# Shaping a minibinder for glutaredoxin 3

How does a small helical protein hold on to a patch where aromatic rings and a proline lie beside charged and polar groups? It has to cover the oily surfaces while giving partners to any polar groups it takes away from water. That is the problem posed by this site on glutaredoxin 3 from a Planctomycetota bacterium.

Target: MTTKPKVTVYRTAYCPFCIQAVRFLRELGVEFEEVSLDDHPDRRAFTSSILPGHTTVPLVVVGDRPLGGLDDLHALHRRGALLSALSG

Starting binder, 90 residues: SDEAIKENLRLLIESMIKKEPPPTEDDAKDFVDNLLRENPGVTVAQLKRLFDETVEIEKSKMTAKNLRRLKNHFRVILRVLRQRLREMAQ

Predicted structure:
């Protein structure tokens, strides 16, 4: 694999679940970008436009493929599928 | 579990110590919706008890201002949780 998809974590400043998601990705050695929605006029509409039905932060996206929130990362990890999902 | 909820409350307190400006109602809504997804059986009484326990452990790290802001935000969190639980019961 010669290029890796960009991993983006949409988050806010006062978000314990975002802190846990970021910590989890760092512990796995995954490169990612954090994008703040603190100034976004409608965070729920924004996240839902990326992943229908997902109205909260964190929202983790790999390239143009949304993975979901912290619970989705945990579920993928339990299945042994998280690193492959983050790669691509 | 109580341990998972307390860890989330501890992280909220840590953010309140480190960050300006104050949290918003949208922050409270996100906290509650994530809380319910991770802990679907959580009750208002349970969350209030765990908040009080967590504050007792962490209060030596907080100024009076931090504590007031935290308590104010938590009142919003409880209001949102009550509303979400009523909606789920319909």
């Amino acid at each position: 694999m010669t290029t890796k998809p960009k991993v983006t974590v949409y988050r806010t400043a006062y978000c314990p679940f975002c802190i846990q998601a970021v910590r989890f990705l760092r512990e796995l050695g995954v490169e990612f970008e954090e994008v703040s929605l603190d100034d976004h006029p409608d965070r729920r509409a924004f996240t839902s436009s990326i992943l229908p039905g997902h109205t909260t932060v964190p929202l983790v996206v790999v390239g143009d493929r949304p993975l979901g929130g912290l619970d989705d990362l945990h579920a993928l990890h339990r299945r042994g599928a998280l690193l492959s999902a983050l790669s691509g | 579990s109580d341990e998972a909820i307390k860890e989330n409350l501890r992280l909220l307190i840590e953010s309140m110590i480190k960050k300006e400006p104050p949290p918003t109602e949208d922050d409270a809504k996100d906290f509650v919706d994530n809380l319910l997804r991770e802990n679907p059986g959580v009750t208002v009484a349970q969350l209030k008890r765990l908040f009080d326990e967590t504050v007792e452990i962490e209060k030596s790290k907080m100024t009076a201002k931090n504590l007031r802001r935290l308590k104010n935000h938590f009142r919003v969190i409880l209001r949102v949780l009550r509303q979400r639980l009523r909606e789920m019961a319909q």

All structures here are generated by a model, and every effect on binding is predicted from those structures, with nothing measured.

At the start, the binder's first two helices meet the target's P16 and F17, and the loop between them lies against target Y14. Binder helix 2 also faces the target's R43, R44, T56, V57 and D71. Each mutant makes one change to the binder and is compared with the running best.

## T63S

What happens when a loop threonine loses its methyl group? T63S is predicted to leave binding about the same. Neither residue keeps a steady contact with the target, so the change has little to act on, and T63 stays.

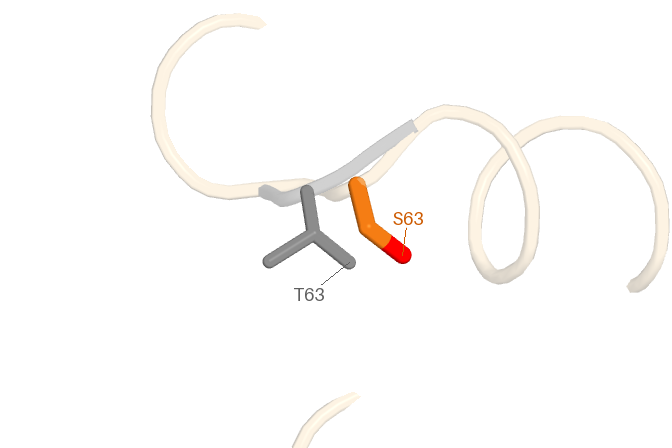
T63S, with no target residue near enough to draw; close-ups show the old side chain in gray, the new in orange and any target residues in blue. Each close-up shows one of several predicted models, with close polar atoms joined by dashes; the text counts only contacts that most of the models share.

## D26G

Can helix 2 trade an aspartate for glycine? D26G is expected to hurt. D26 makes a backbone hydrogen bond with target R43, whereas glycine only grazes that residue. Glycine also removes a negative charge near the arginine and may loosen the helix, so D26 is kept.

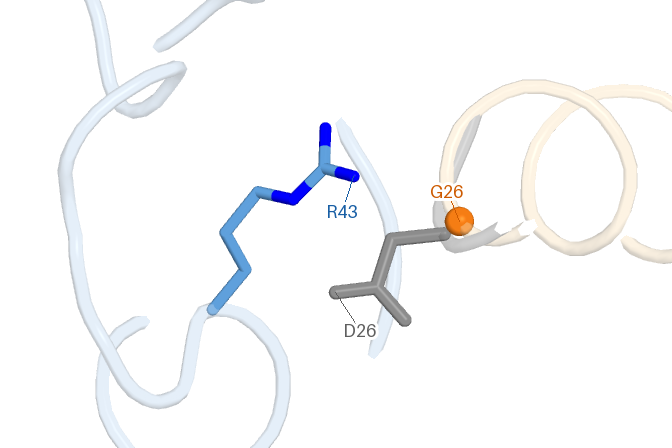
D26G beside target R43.

## K29M

And methionine for a lysine, a turn further along? K29M is predicted to boost binding. Lysine hardly reaches target R44, but methionine rests against it. An uncharged, flexible chain can probably lie along the arginine without the repulsion a lysine brings. This mutant becomes the running best.

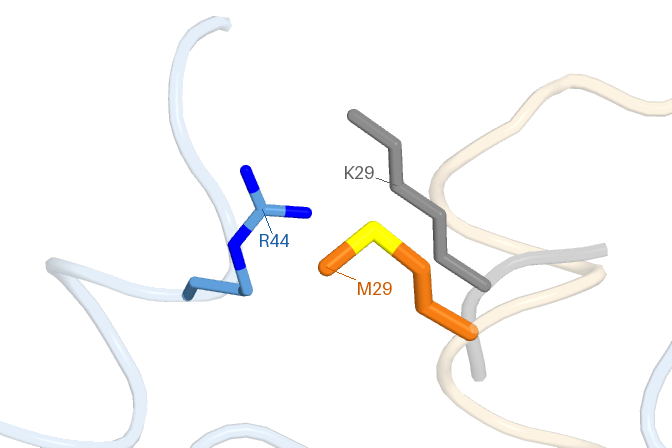
K29M beside target R44.

## E20R

Does reversing a charge in the first loop matter? For E20R, the predicted effect is neutral. Glutamate only brushes target Y14, while arginine packs against both A13 and Y14. However, binder K19 loses its packing on those same residues, and binder R69 loses its hydrogen bond to Y14. Gains and losses may cancel, and E20 stays.

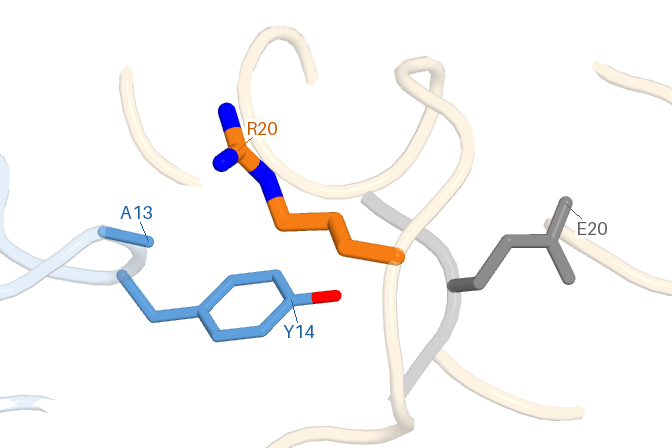
E20R with target A13 and Y14.

## N8W

What does a tryptophan do in helix 1? N8W is about as likely to bind as the running best, by the model. Like asparagine, it lies against target P16 and F17 and hydrogen-bonds to Q20. It adds packing on Q20, but binder E38 loses touch with F17. The extra bulk brings no net gain and is not adopted.

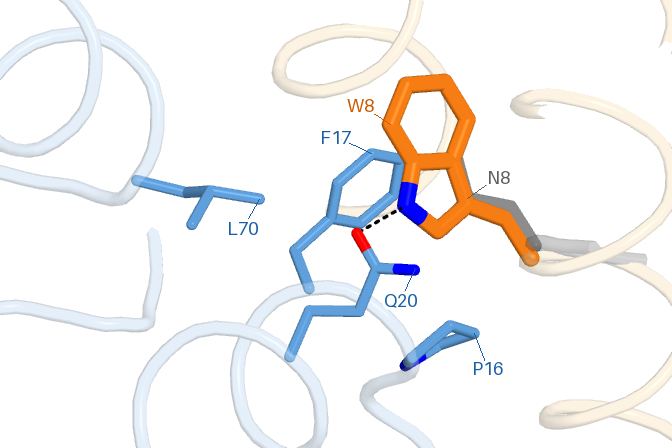
N8W among target P16, F17, Q20 and L70.

## E20D

Suppose the loop glutamate is shortened instead? E20D is expected to neither help nor hurt. Both acids make only glancing contact with target Y14, so their length seems unimportant. The running best stands.

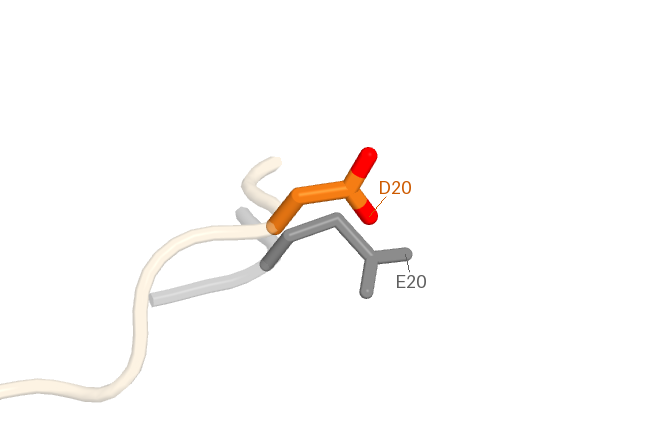
E20D, with no target residue near enough to draw.

## F31P

How does proline fare within helix 2? F31P is predicted to diminish binding sharply. F31 covers target P16 and F17, and with proline the model cannot place the binder reliably. Proline lacks both the ring's reach and the backbone NH a helix needs, so packing and fold may suffer together. The change is dropped.

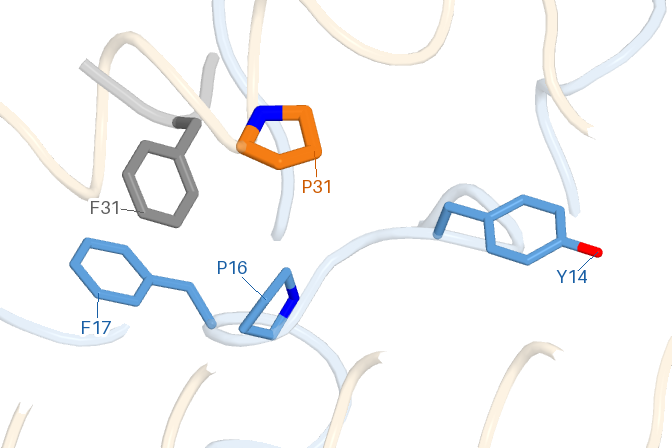
F31P with target Y14, P16 and F17.

## F31R

Would arginine serve at the same position? F31R is expected to be a far weaker binder. Again no trustworthy arrangement of the complex emerges. Arginine suits a helix, so the likelier trouble is a charge forced against the target's nonpolar P16 and F17. This mutant is also set aside.

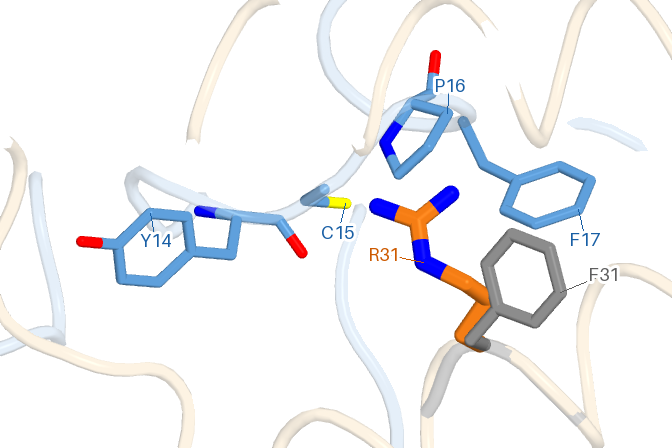
F31R laid onto the earlier design's pose, with target Y14, C15, P16 and F17.

## P21D

What if a loop proline becomes aspartate? The predicted effect of P21D is positive. Both residues make a backbone hydrogen bond with target Y14, so the contacts do not explain the gain. A freer loop or the added charge might contribute. P21D joins K29M in the running best.

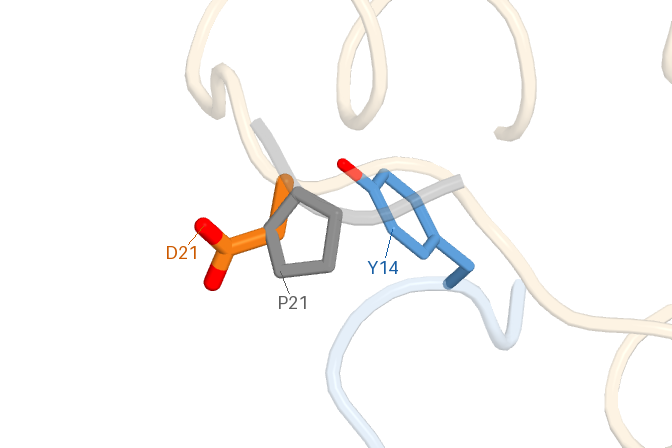
P21D beside target Y14.

## F31Y

How much can one hydroxyl group matter? F31Y is less likely to bind, by the model. Tyrosine still covers target P16 and F17, and contacts even appear elsewhere: binder L12 meets P16, while binder E38 meets L70 and hydrogen-bonds to the backbone of D71. Perhaps the hydroxyl is costly to fit into so oily a spot. F31 stays.

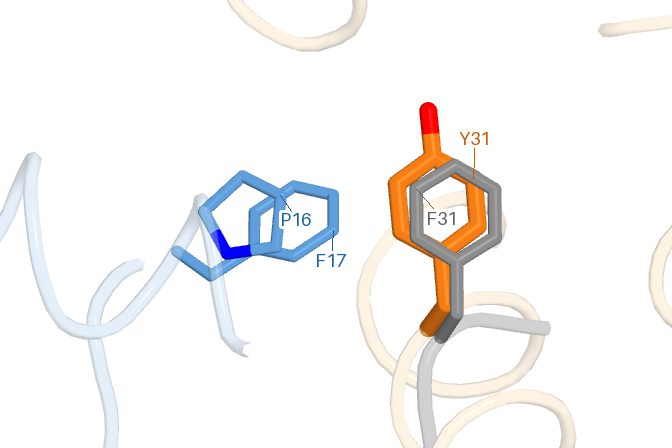
F31Y against target P16 and F17.

## R84Q

What follows from neutralizing an arginine in helix 4? R84Q is predicted to diminish binding greatly. R84 sits near target R44, a like charge, and glutamine has no lasting target contact. One might expect relief, but hydrogen bonds vanish from binder R37 to target T56 and from binder R69 to target Y14, although binder E38 gains one to target H74. R84 may help hold the binder's shape, though the contacts leave the size of the loss unexplained. It is retained.

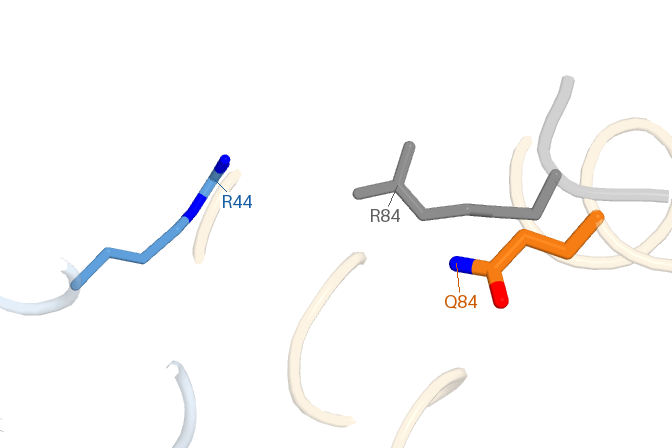
R84Q near target R44.

## N8Y

How does tyrosine compare with asparagine in helix 1? N8Y is expected to hurt. The ring spreads over target P16, F17, Q20 and L70, but the hydrogen bond to Q20 disappears. Elsewhere, binder L35 gains packing on F17 as E38 loses it, and binder S15 and E38 gain hydrogen bonds to the target backbone. These additions apparently fail to repay the lost bond, so N8 stays.

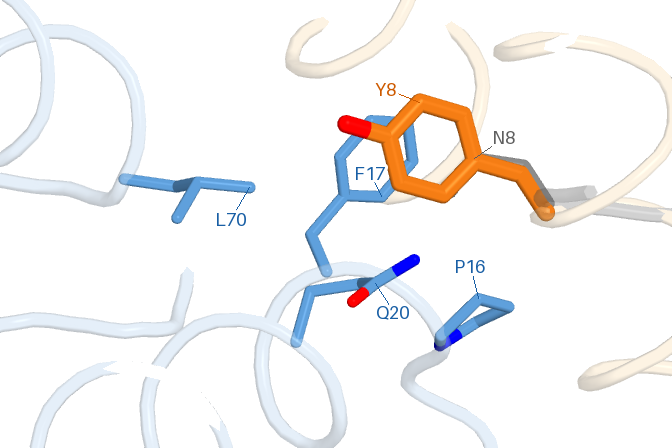
N8Y among target P16, F17, Q20 and L70.

## F31L

What about leucine in place of the helix 2 phenylalanine? F31L is expected to be a stronger binder. Leucine keeps the contacts with target P16 and F17, and binder L35 now reaches F17 too. A smaller side chain that is still nonpolar and comfortable in a helix may let the surfaces settle closer. The running best now carries K29M, P21D and F31L.

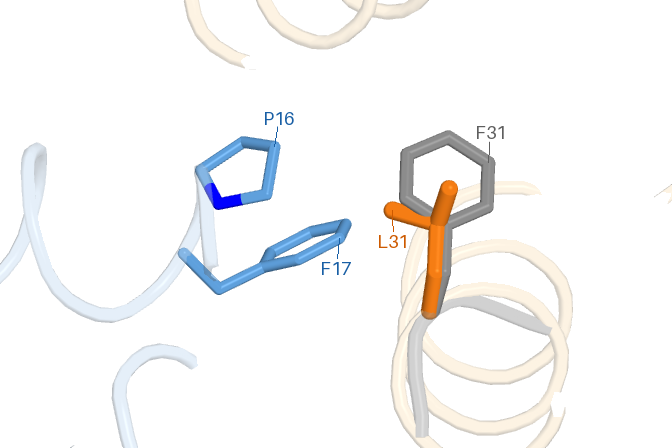
F31L against target P16 and F17.

## S15Y

Can a helix 1 serine give way to a large ring? For S15Y, the predicted effect is strongly negative. Serine sits against target Y14, and tyrosine extends to A13 as well. Binder N34 gains a hydrogen bond to target T56, but the binder loses N8's contact with P16, K19's with A13 and D21's backbone hydrogen bond with Y14. The ring probably crowds the loop out of position, and S15 is kept.

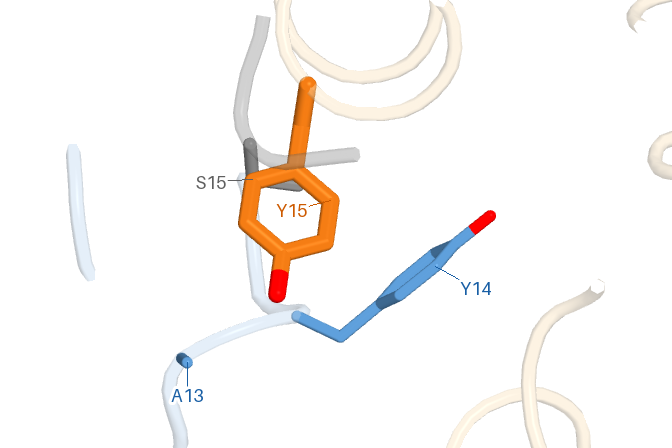
S15Y with target A13 and Y14.

## D21E

Does the length of the acid at position 21 count? D21E is predicted to leave binding essentially unchanged. The backbone hydrogen bond with target Y14 persists, as suits an interaction that needs no particular side-chain reach. D21 remains.

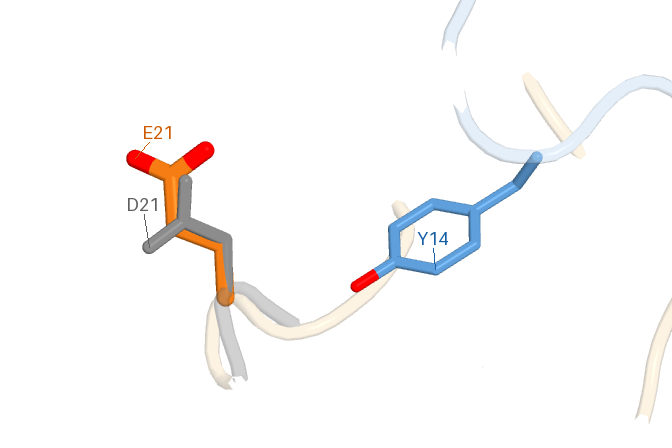
D21E beside target Y14.

## L12R

What if a helix 1 leucine takes on a charge? L12R is far less likely to bind, by the model. Leucine only skims target Y14 and P16, yet with arginine the binder's placement becomes uncertain. L12 may support the binder's own core next to the oily patch, where a charge would be disruptive. The leucine stays.

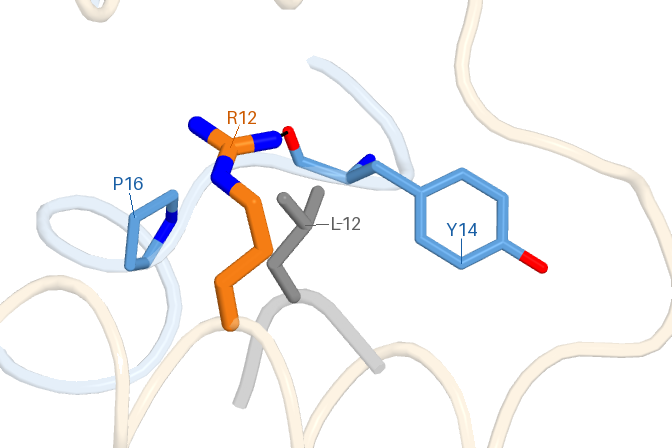
L12R near target Y14 and P16.

## R69L

And the opposite exchange, in helix 4? R69L is expected to make little difference. Arginine's hydrogen bond to target Y14 goes, and leucine forms no steady contact in its place. That bond seems dispensable, but with nothing gained the running best is unchanged.

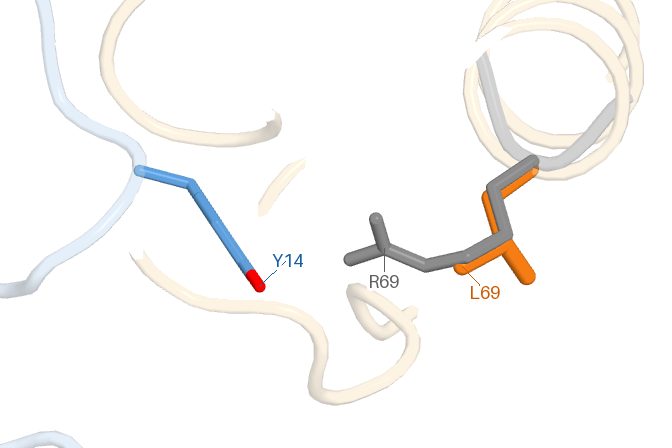
R69L near target Y14.

## N8M

Would a flexible, nonpolar chain suit position 8? N8M is predicted to diminish binding. Methionine still touches target P16 and F17 but gives up the hydrogen bond to Q20. Binder D33 gains packing on target T56 as N34 loses it, while binder L31 slips off F17 and D30 loses its bond to the backbone of V57. The Q20 bond may be what matters, since tryptophan keeps it at no predicted cost, while tyrosine and methionine both lose it and fare worse. N8 stays.

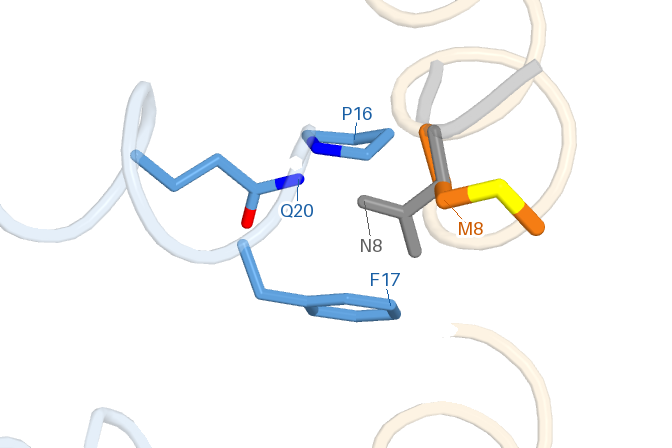
N8M with target P16, F17 and Q20.

## What the target asks of a binder

The best design overall carries P21D, K29M and F31L. It is expected to be a far stronger binder than the start, and its interface is modelled with confidence.

Final binder: SDEAIKENLRLLIESMIKKEDPPTEDDAMDLVDNLLRENPGVTVAQLKRLFDETVEIEKSKMTAKNLRRLKNHFRVILRVLRQRLREMAQ

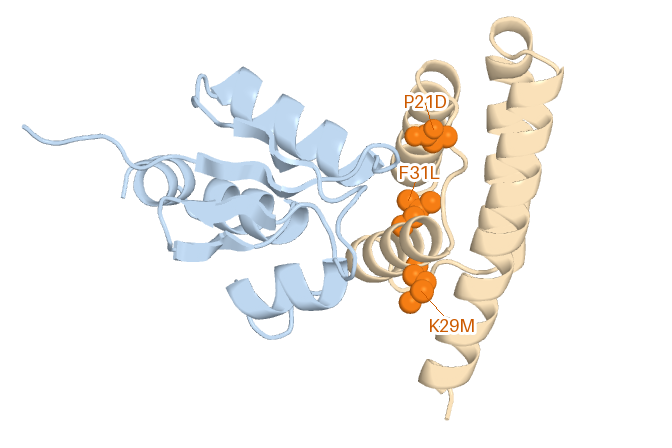
The final complex, with the target in pale blue, the binder in pale orange and side chains that differ from the start as orange spheres.

The predictions favor nonpolar cover for target P16 and F17, with leucine at binder position 31 and L11 and L35 alongside. Position 8 does best with a side chain that also hydrogen-bonds to target Q20. Around target Y14, they favor a small residue at 15 and either acid at 21, while positions 20 and 69 tolerate change. Facing target R43 and R44, they favor keeping aspartate at 26 and placing uncharged methionine at 29. Binder D27, D33 and R37 form salt bridges with target R43, R44 and D71 respectively, though none is tested by a change of its own.

The changes to avoid are arginine at 12 or 31, proline or tyrosine at 31, a large ring at 15 and glycine at 26. R84 is best left in place despite the like charge nearby. Extra contacts alone are a poor guide on this surface, where several mutants gain them and are still predicted to bind more weakly.